# Side-chain swaps in a minibinder against a PEP-utilising enzyme mobile domain-containing protein

The target is a PEP-utilising enzyme mobile domain-containing protein.

Target sequence: MNILKGIAASPGVAEGMVRLVSGAQDVHSFSNGDVLVADVTEPSMVIMMNKAVAIITDRGGITTHAAIVSRELGIPCVVGTKTATKDLKDGMRVRVDGGKGEVTIL

Starting binder sequence: SMRLEEYERKVRDAKKVFKELAEEHPDFPDDFEDLYQALAEFYEFYYKHRDNPDREGLRKLYKKVIEKAEELLKKIDEFEKRKANQ

Co-folded model of the target and the binder:
Amino acid sequence: MNILKGIAASPGVAEGMVRLVSGAQDVHSFSNGDVLVADVTEPSMVIMMNKAVAIITDRGGITTHAAIVSRELGIPCVVGTKTATKDLKDGMRVRVDGGKGEVTIL
Amino acid sequence: SMRLEEYERKVRDAKKVFKELAEEHPDFPDDFEDLYQALAEFYEFYYKHRDNPDREGLRKLYKKVIEKAEELLKKIDEFEKRKANQ
Repeated sequence: MNILKGIAASPGVAEGMVRLVSGAQDVHSFSNGDVLVADVTEPSMVIMMNKAVAIITDRGGITTHAAIVSRELGIPCVVGTKTATKDLKDGMRVRVDGGKGEVTIL
Repeated sequence: SMRLEEYERKVRDAKKVFKELAEEHPDFPDDFEDLYQALAEFYEFYYKHRDNPDREGLRKLYKKVIEKAEELLKKIDEFEKRKANQ
């Protein structure tokens, strides 16, 4: 089964290439249109989050940094997946359904 | 404390990253500085109110950070498109 589930943090559907992010320094390898995948997001990742088409996190709920930022940017976001950083790898293509809280590996 | 050290590290790491990006985009030095200052202001406010969080104040300040980043990325994209057409 190629679906991860989490909490619907920001509605919308987007597809893109997974980029695992562990810190602000990953900005140099983050491409416009990538799907940002992290354990958590933090404010210093703002450039990457503005480039992202969607955001997925392991931890957090609807009031976390990732959820707030994704709603401000108007992009889909799924938080609280618990395992996204372990189940997803750089270069995988995914569809993020922020309204359903689902991530489909394509 | 660990919270003060974490705050100082986050600001320092952000400054380093934004300086590196500014060197890659030398036509926008003031824009990168403005973005860094907005982020530093957010972290300063977060740290100052760490025991009694002011969530509306934090949201307002971070909205400013998001807007500065969006404006900067748009300017860079437009500039690079113009250069590519020369």

All structures and binding outcomes here are predictions drawn from modelled interfaces, and none is measured.

## p.Glu67Arg

This swap reverses the charge of binder Glu67, a helix 3 residue with no lasting target contact. Its predicted effect, relative to the starting design, is to improve binding greatly. Arg67 makes no lasting contact in this model either, so direct interactions do not explain the gain. The swap is carried forward.

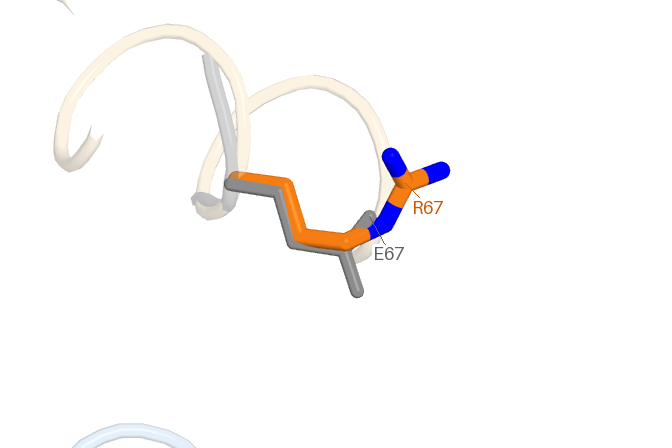
The p.Glu67Arg site, with the old side chain in gray and the new in orange; target residues, blue in other close-ups, are too distant to appear. Dashes in these pictures mark polar contacts in a single prediction; a bond that most other predictions lack is treated as absent in the text.

## p.Leu73His

Binder Leu73, in helix 3, rests against target Ile47, Asn50 and Lys51. With histidine in its place, the binder is expected to fall far short of the best design so far. The variant cannot be placed reliably on the target, so its contacts are unknown. A polar ring may be a poor substitute for leucine beside hydrophobic target Ile47. Leucine stays.

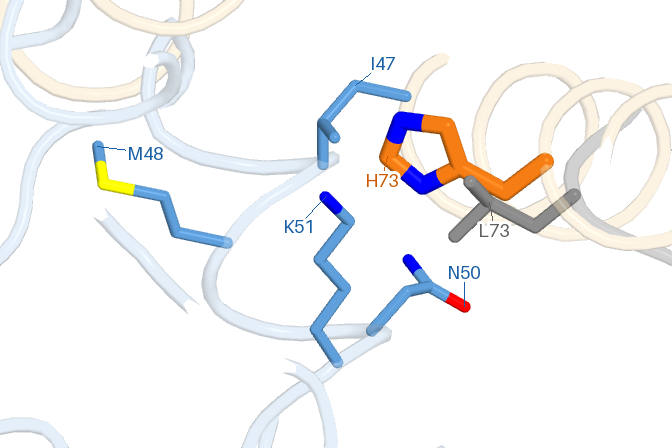
p.Leu73His overlaid on the earlier design's pose, with target Ile47, Met48, Asn50 and Lys51.

## p.Glu24Trp

Consider tryptophan in place of binder Glu24, which hydrogen-bonds from helix 1 to target His28. The swap badly hurts predicted binding compared with the best design so far. No dependable model of the complex results. Trading a carboxylate for a bulky indole plausibly costs the histidine a hydrogen-bond partner, and the swap is dropped.

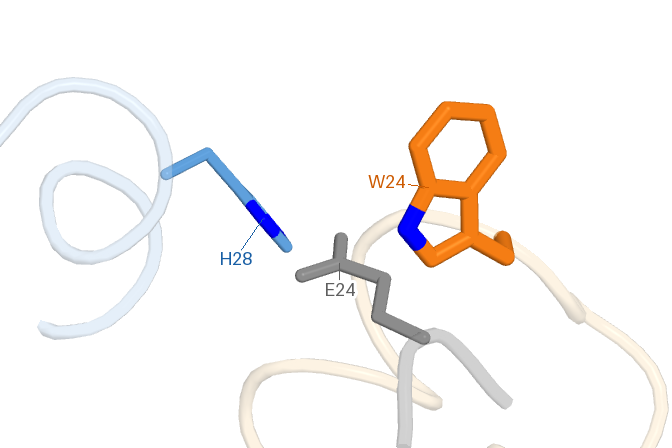
p.Glu24Trp beside target His28.

## p.Leu73Val

This variant shortens binder Leu73, the helix 3 contact with target Ile47, Asn50 and Lys51, to valine. The prediction: a much worse binder than the best design so far. Val73 meets target Val46 and Asn50 instead. Elsewhere, binder Tyr43 loses its hydrogen bond to the target Ser44 backbone, binder Tyr62 leaves target Val46, and binder Lys63 loses its salt bridge to target Glu72. Since histidine also fares poorly, the site probably needs both the reach and the nonpolar character of leucine, which is retained.

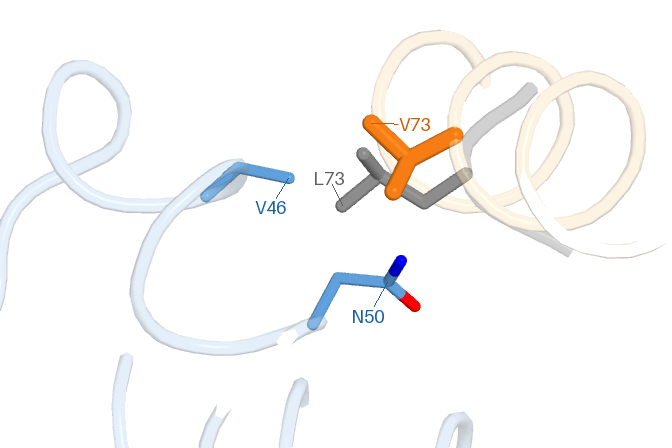
p.Leu73Val with target Val46 and Asn50, the old binder overlaid on the new pose.

## p.Phe18Tyr and p.Val65Glu

Binder Phe18 in helix 1, which grazes target Val46 and Ile47, becomes tyrosine, while binder Val65 in helix 3, which sits against target Val46, becomes glutamate. Versus the best design so far, the pair is predicted to bind far worse.

Tyr18 lies against target Ile47, and Glu65 against target Pro43 and Val46. Binder Tyr62 gains contact with target Ile68 but gives up its packing and backbone hydrogen bond at target Pro43. A carboxylate on this nonpolar patch is likely costly, although the two effects cannot be separated. Neither swap is kept.

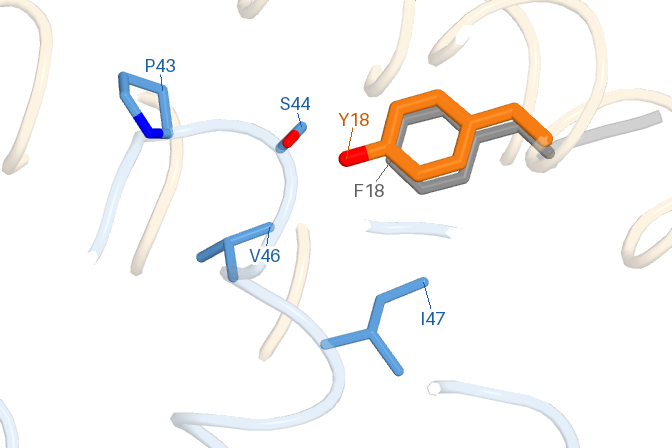
p.Phe18Tyr with target Pro43, Ser44, Val46 and Ile47.

## p.Arg59Val

Binder Arg59, in helix 3, forms a salt bridge with target Glu72 in the starting design but has no consistent contact in the best design so far. Against the latter, valine here is predicted to leave a far poorer binder. Its placement on the target is uncertain, so contacts offer no explanation. Lost positive charge or valine's low helix propensity may contribute. Arginine stays.

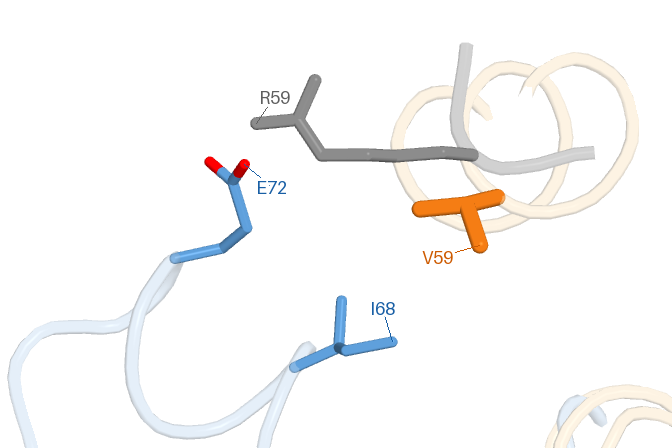
p.Arg59Val overlaid on the earlier design's pose, with target Ile68 and Glu72.

## p.Tyr46Met

Methionine replaces binder Tyr46, a helix 2 residue without a stable target contact. What this does to predicted binding, relative to the best design so far, is improve it. Met46 also lacks a stable contact, leaving the cause unclear, though a flexible side chain might fit more easily among its neighbours. The swap is carried forward with p.Glu67Arg.

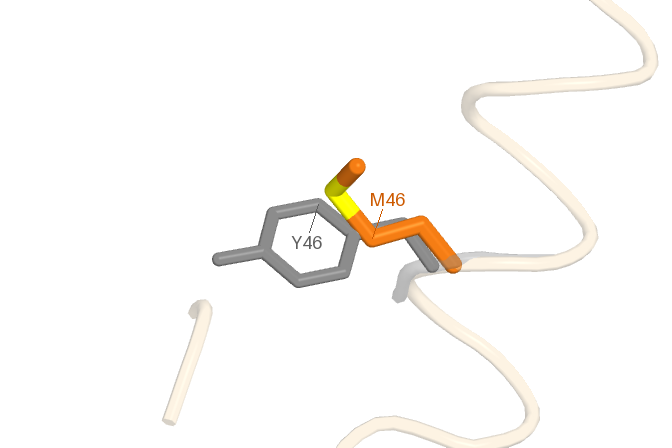
The p.Tyr46Met site, with no target residue near enough to draw.

## p.Phe42Thr and p.Lys63Ile

Binder Phe42 in helix 2 contacts target Pro43, and binder Lys63 in helix 3 lies against target Glu72. With threonine and isoleucine in their respective places, the binder is expected to outbind the best design so far.

Both new residues keep those partners. Binder Tyr43 gains packing and a hydrogen bond with target Ser44, and binder Met46 now reaches target Pro43. In exchange, binder Leu21 and Leu35 lose their packing against target His28 and Ile47, respectively, and binder Tyr62 loses its hydrogen bond to the target Pro43 backbone. The smaller threonine may let helix 2 settle closer to this target loop, but neither swap can be credited alone. Both are carried forward.

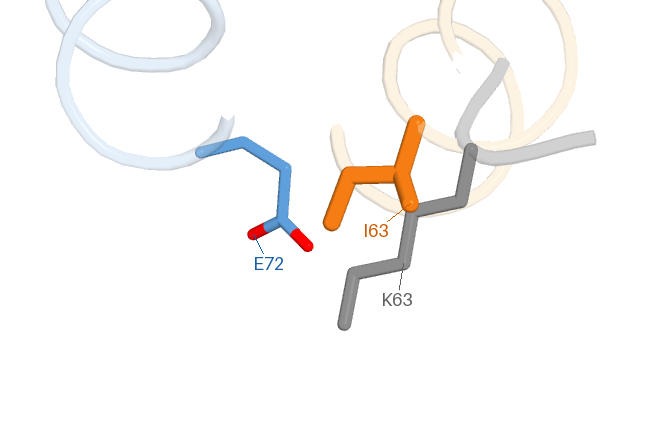
p.Lys63Ile beside target Glu72.

## p.Leu35Ala and p.Glu70Gly

Consider alanine for binder Leu35 in helix 2 together with glycine for binder Glu70 in helix 3. The old residues only brush target Ile47 and Asn50, respectively. The pair sharply lowers predicted binding relative to the best design so far, and no reliable bound arrangement emerges. Alanine may weaken the binder's internal packing and glycine may loosen its helix, but their shares are unknown. Both swaps are dropped.

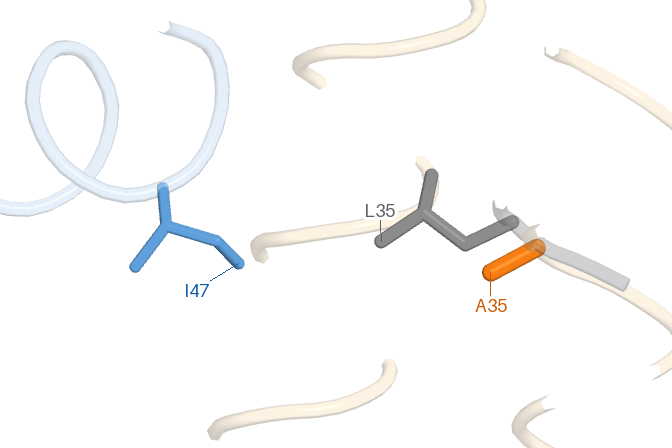
p.Leu35Ala overlaid on the earlier design's pose, with target Ile47.

## p.Phe18Tyr and p.Ile63Glu

Binder Phe18 in helix 1, now resting on target Ile47, becomes tyrosine, and binder Ile63 in helix 3, against target Glu72, becomes glutamate. The computed result: a much worse binder than the best design so far.

Tyr18 keeps the contact and adds a hydrogen bond to the target Ser44 backbone. Glu63 puts a negative charge against target Glu72, where binder Arg67 loses the packing and backbone hydrogen bond it has by now acquired. Binder Ile66 also leaves target Val46. Charge repulsion is a plausible cause, but Tyr18 appears in two poorly ranked pairs and may contribute. Neither swap is kept.

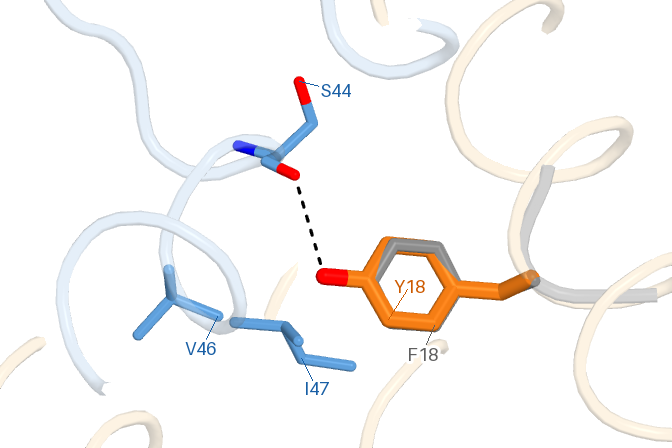
p.Phe18Tyr with target Ser44, Val46 and Ile47.

## p.Glu20Gln

Binder Glu20, in helix 1, hydrogen-bonds to target His28, and glutamine preserves its size while removing its charge. Versus the best design so far, this variant is predicted to bind far worse. The model is too uncertain to assign contacts. Because an amide can still form hydrogen bonds, the result suggests that the charge itself matters near the histidine. Glutamate stays.

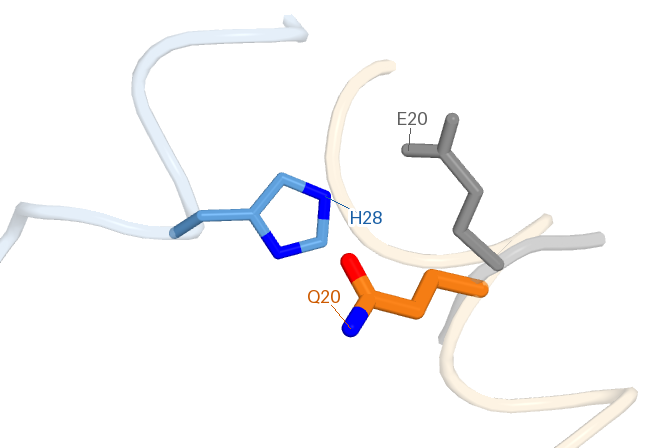
p.Glu20Gln overlaid on the earlier design's pose, with target His28.

## p.Leu35Asp

Aspartate replaces binder Leu35, which lightly touches target Ile47 from helix 2. Against the best design so far, the swap is predicted to leave a much poorer binder, with no well-defined position on the target. So light a contact hardly explains the loss. Leucine may instead support the binder's hydrophobic core, which would also fit the alanine-containing pair. It is retained.

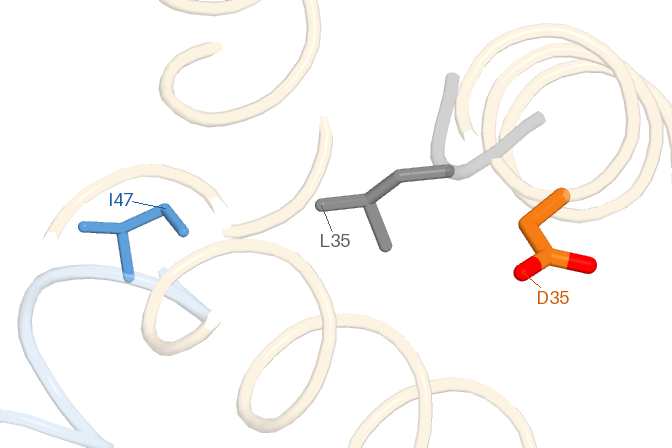
p.Leu35Asp overlaid on the earlier design's pose, with target Ile47.

## p.Tyr62Phe

This swap removes the hydroxyl from binder Tyr62, which lies in helix 3 against target Pro43, His65 and Ile68. Its effect on predicted binding, relative to the best design so far, is a large reduction. The new contacts cannot be read reliably, and the old ones include no hydrogen bond to explain the loss. One tentative inference is that the site prefers a side chain with a polar end. Tyrosine stays.

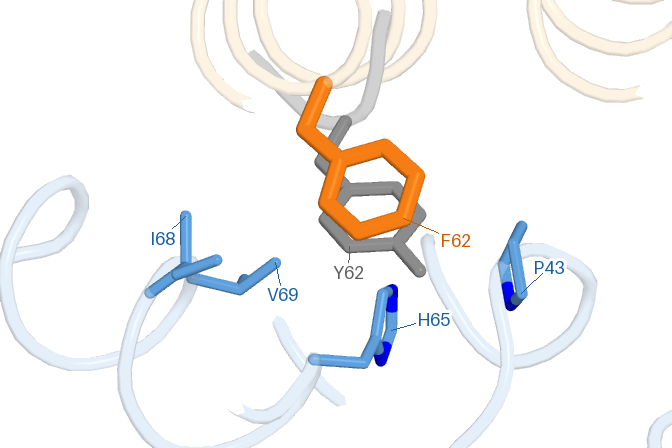
p.Tyr62Phe overlaid on the earlier design's pose, with target Pro43, His65, Ile68 and Val69.

## p.Glu70Phe

Binder Glu70, in helix 3, makes only glancing contact with target Asn50. With phenylalanine there, the binder is expected to track the best design so far closely. Phe70 likewise just skims that asparagine, while binder Arg67 loses its packing and backbone hydrogen bond at target Glu72. The ring seems to find little surface to cover, and the swap is not adopted.

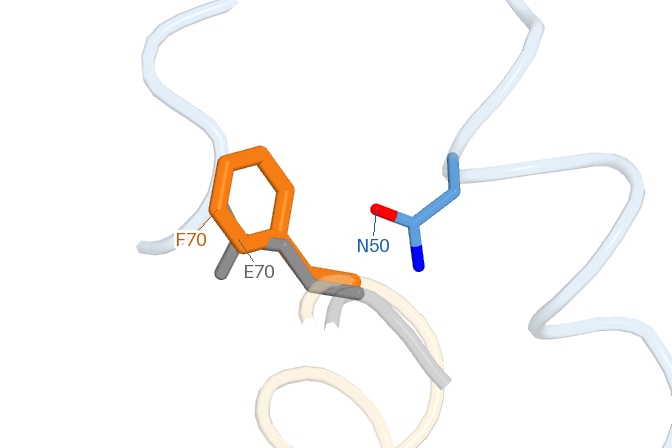
p.Glu70Phe beside target Asn50.

## p.Tyr62Asp

Consider aspartate for binder Tyr62, the helix 3 residue touching target Pro43, His65 and Ile68. It leaves predicted binding about level with the best design so far. Asp62 keeps only the contact with target His65, so the aromatic ring appears dispensable. Tyrosine and aspartate both offer a polar oxygen that phenylalanine lacks, which may suit the histidine's surroundings. Tyrosine is retained.

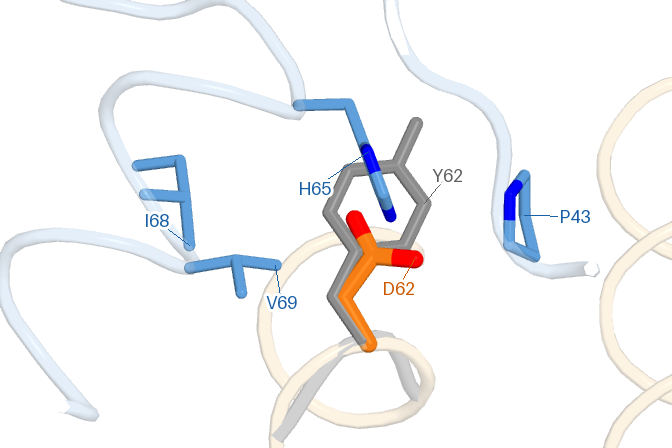
p.Tyr62Asp with target Pro43, His65, Ile68 and Val69.

## p.Ala69Ser

Serine adds a hydroxyl to binder Ala69, which sits in helix 3 against target Val46. The prediction: essentially no change in binding from the best design so far. Ser69 keeps that contact and hydrogen-bonds to target Asn50, while binder Leu35 regains its packing against target Ile47. The cost of stripping water from the hydroxyl may offset these gains. Alanine stays.

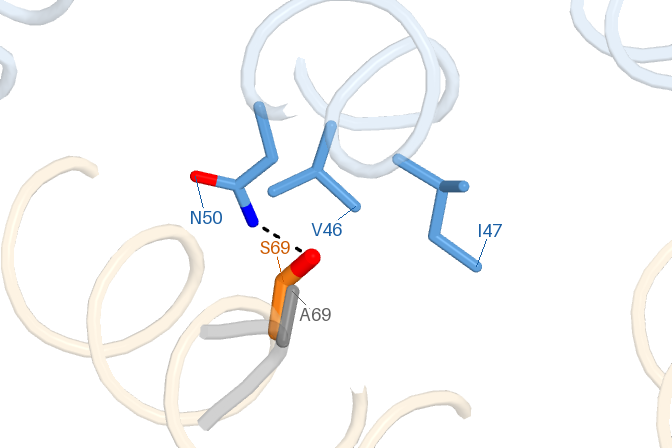
p.Ala69Ser with target Val46, Ile47 and Asn50.

## The design with p.Phe42Thr, p.Tyr46Met, p.Lys63Ile and p.Glu67Arg

The best design overall carries these four swaps. It is predicted to bind far better than the starting design, and its interface is modelled with confidence.

Final binder sequence: SMRLEEYERKVRDAKKVFKELAEEHPDFPDDFEDLYQALAETYEFMYKHRDNPDREGLRKLYIKVIRKAEELLKKIDEFEKRKANQ

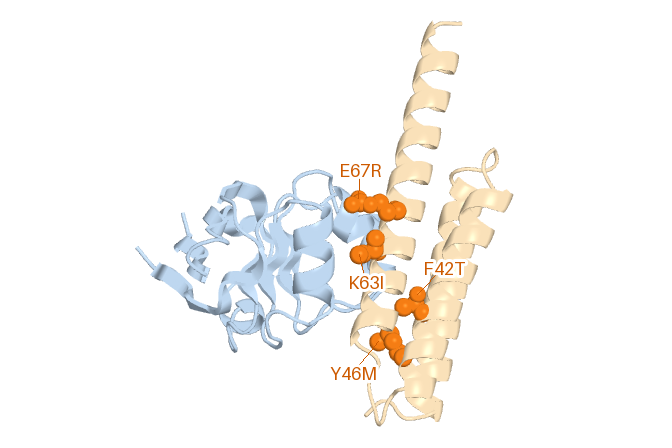
The whole final complex, with the target in pale blue, the binder in pale orange and side chains that differ from the start as orange spheres.

## What the predictions favor against this target

The predictions favor nonpolar side chains over target Val46 and Ile47, supplied by binder Phe18, Val65, Ile66, Ala69 and Leu73. Binder position 73 prefers leucine to histidine or valine, whereas position 69 tolerates serine. Near target His28, they favor glutamates at binder positions 20 and 24.

The target loop at Pro43 and Ser44 is covered by binder Leu39, Thr42, Tyr43 and Met46, with binder Lys10 forming a salt bridge to target Glu42. Target Glu72 meets binder Ile63 and, through a salt bridge in the final model, binder Arg67. The gain from Thr42 and Ile63 is seen only as a pair. Beside target His65, binder position 62 accepts tyrosine or aspartate but not phenylalanine.

The models argue against valine for binder Arg59 and aspartate for binder Leu35, despite those residues' sparse target contacts. Less certainly, because the evidence comes from paired swaps, they also disfavor glutamate at binder positions 63 and 65, tyrosine at 18 and glycine at 70.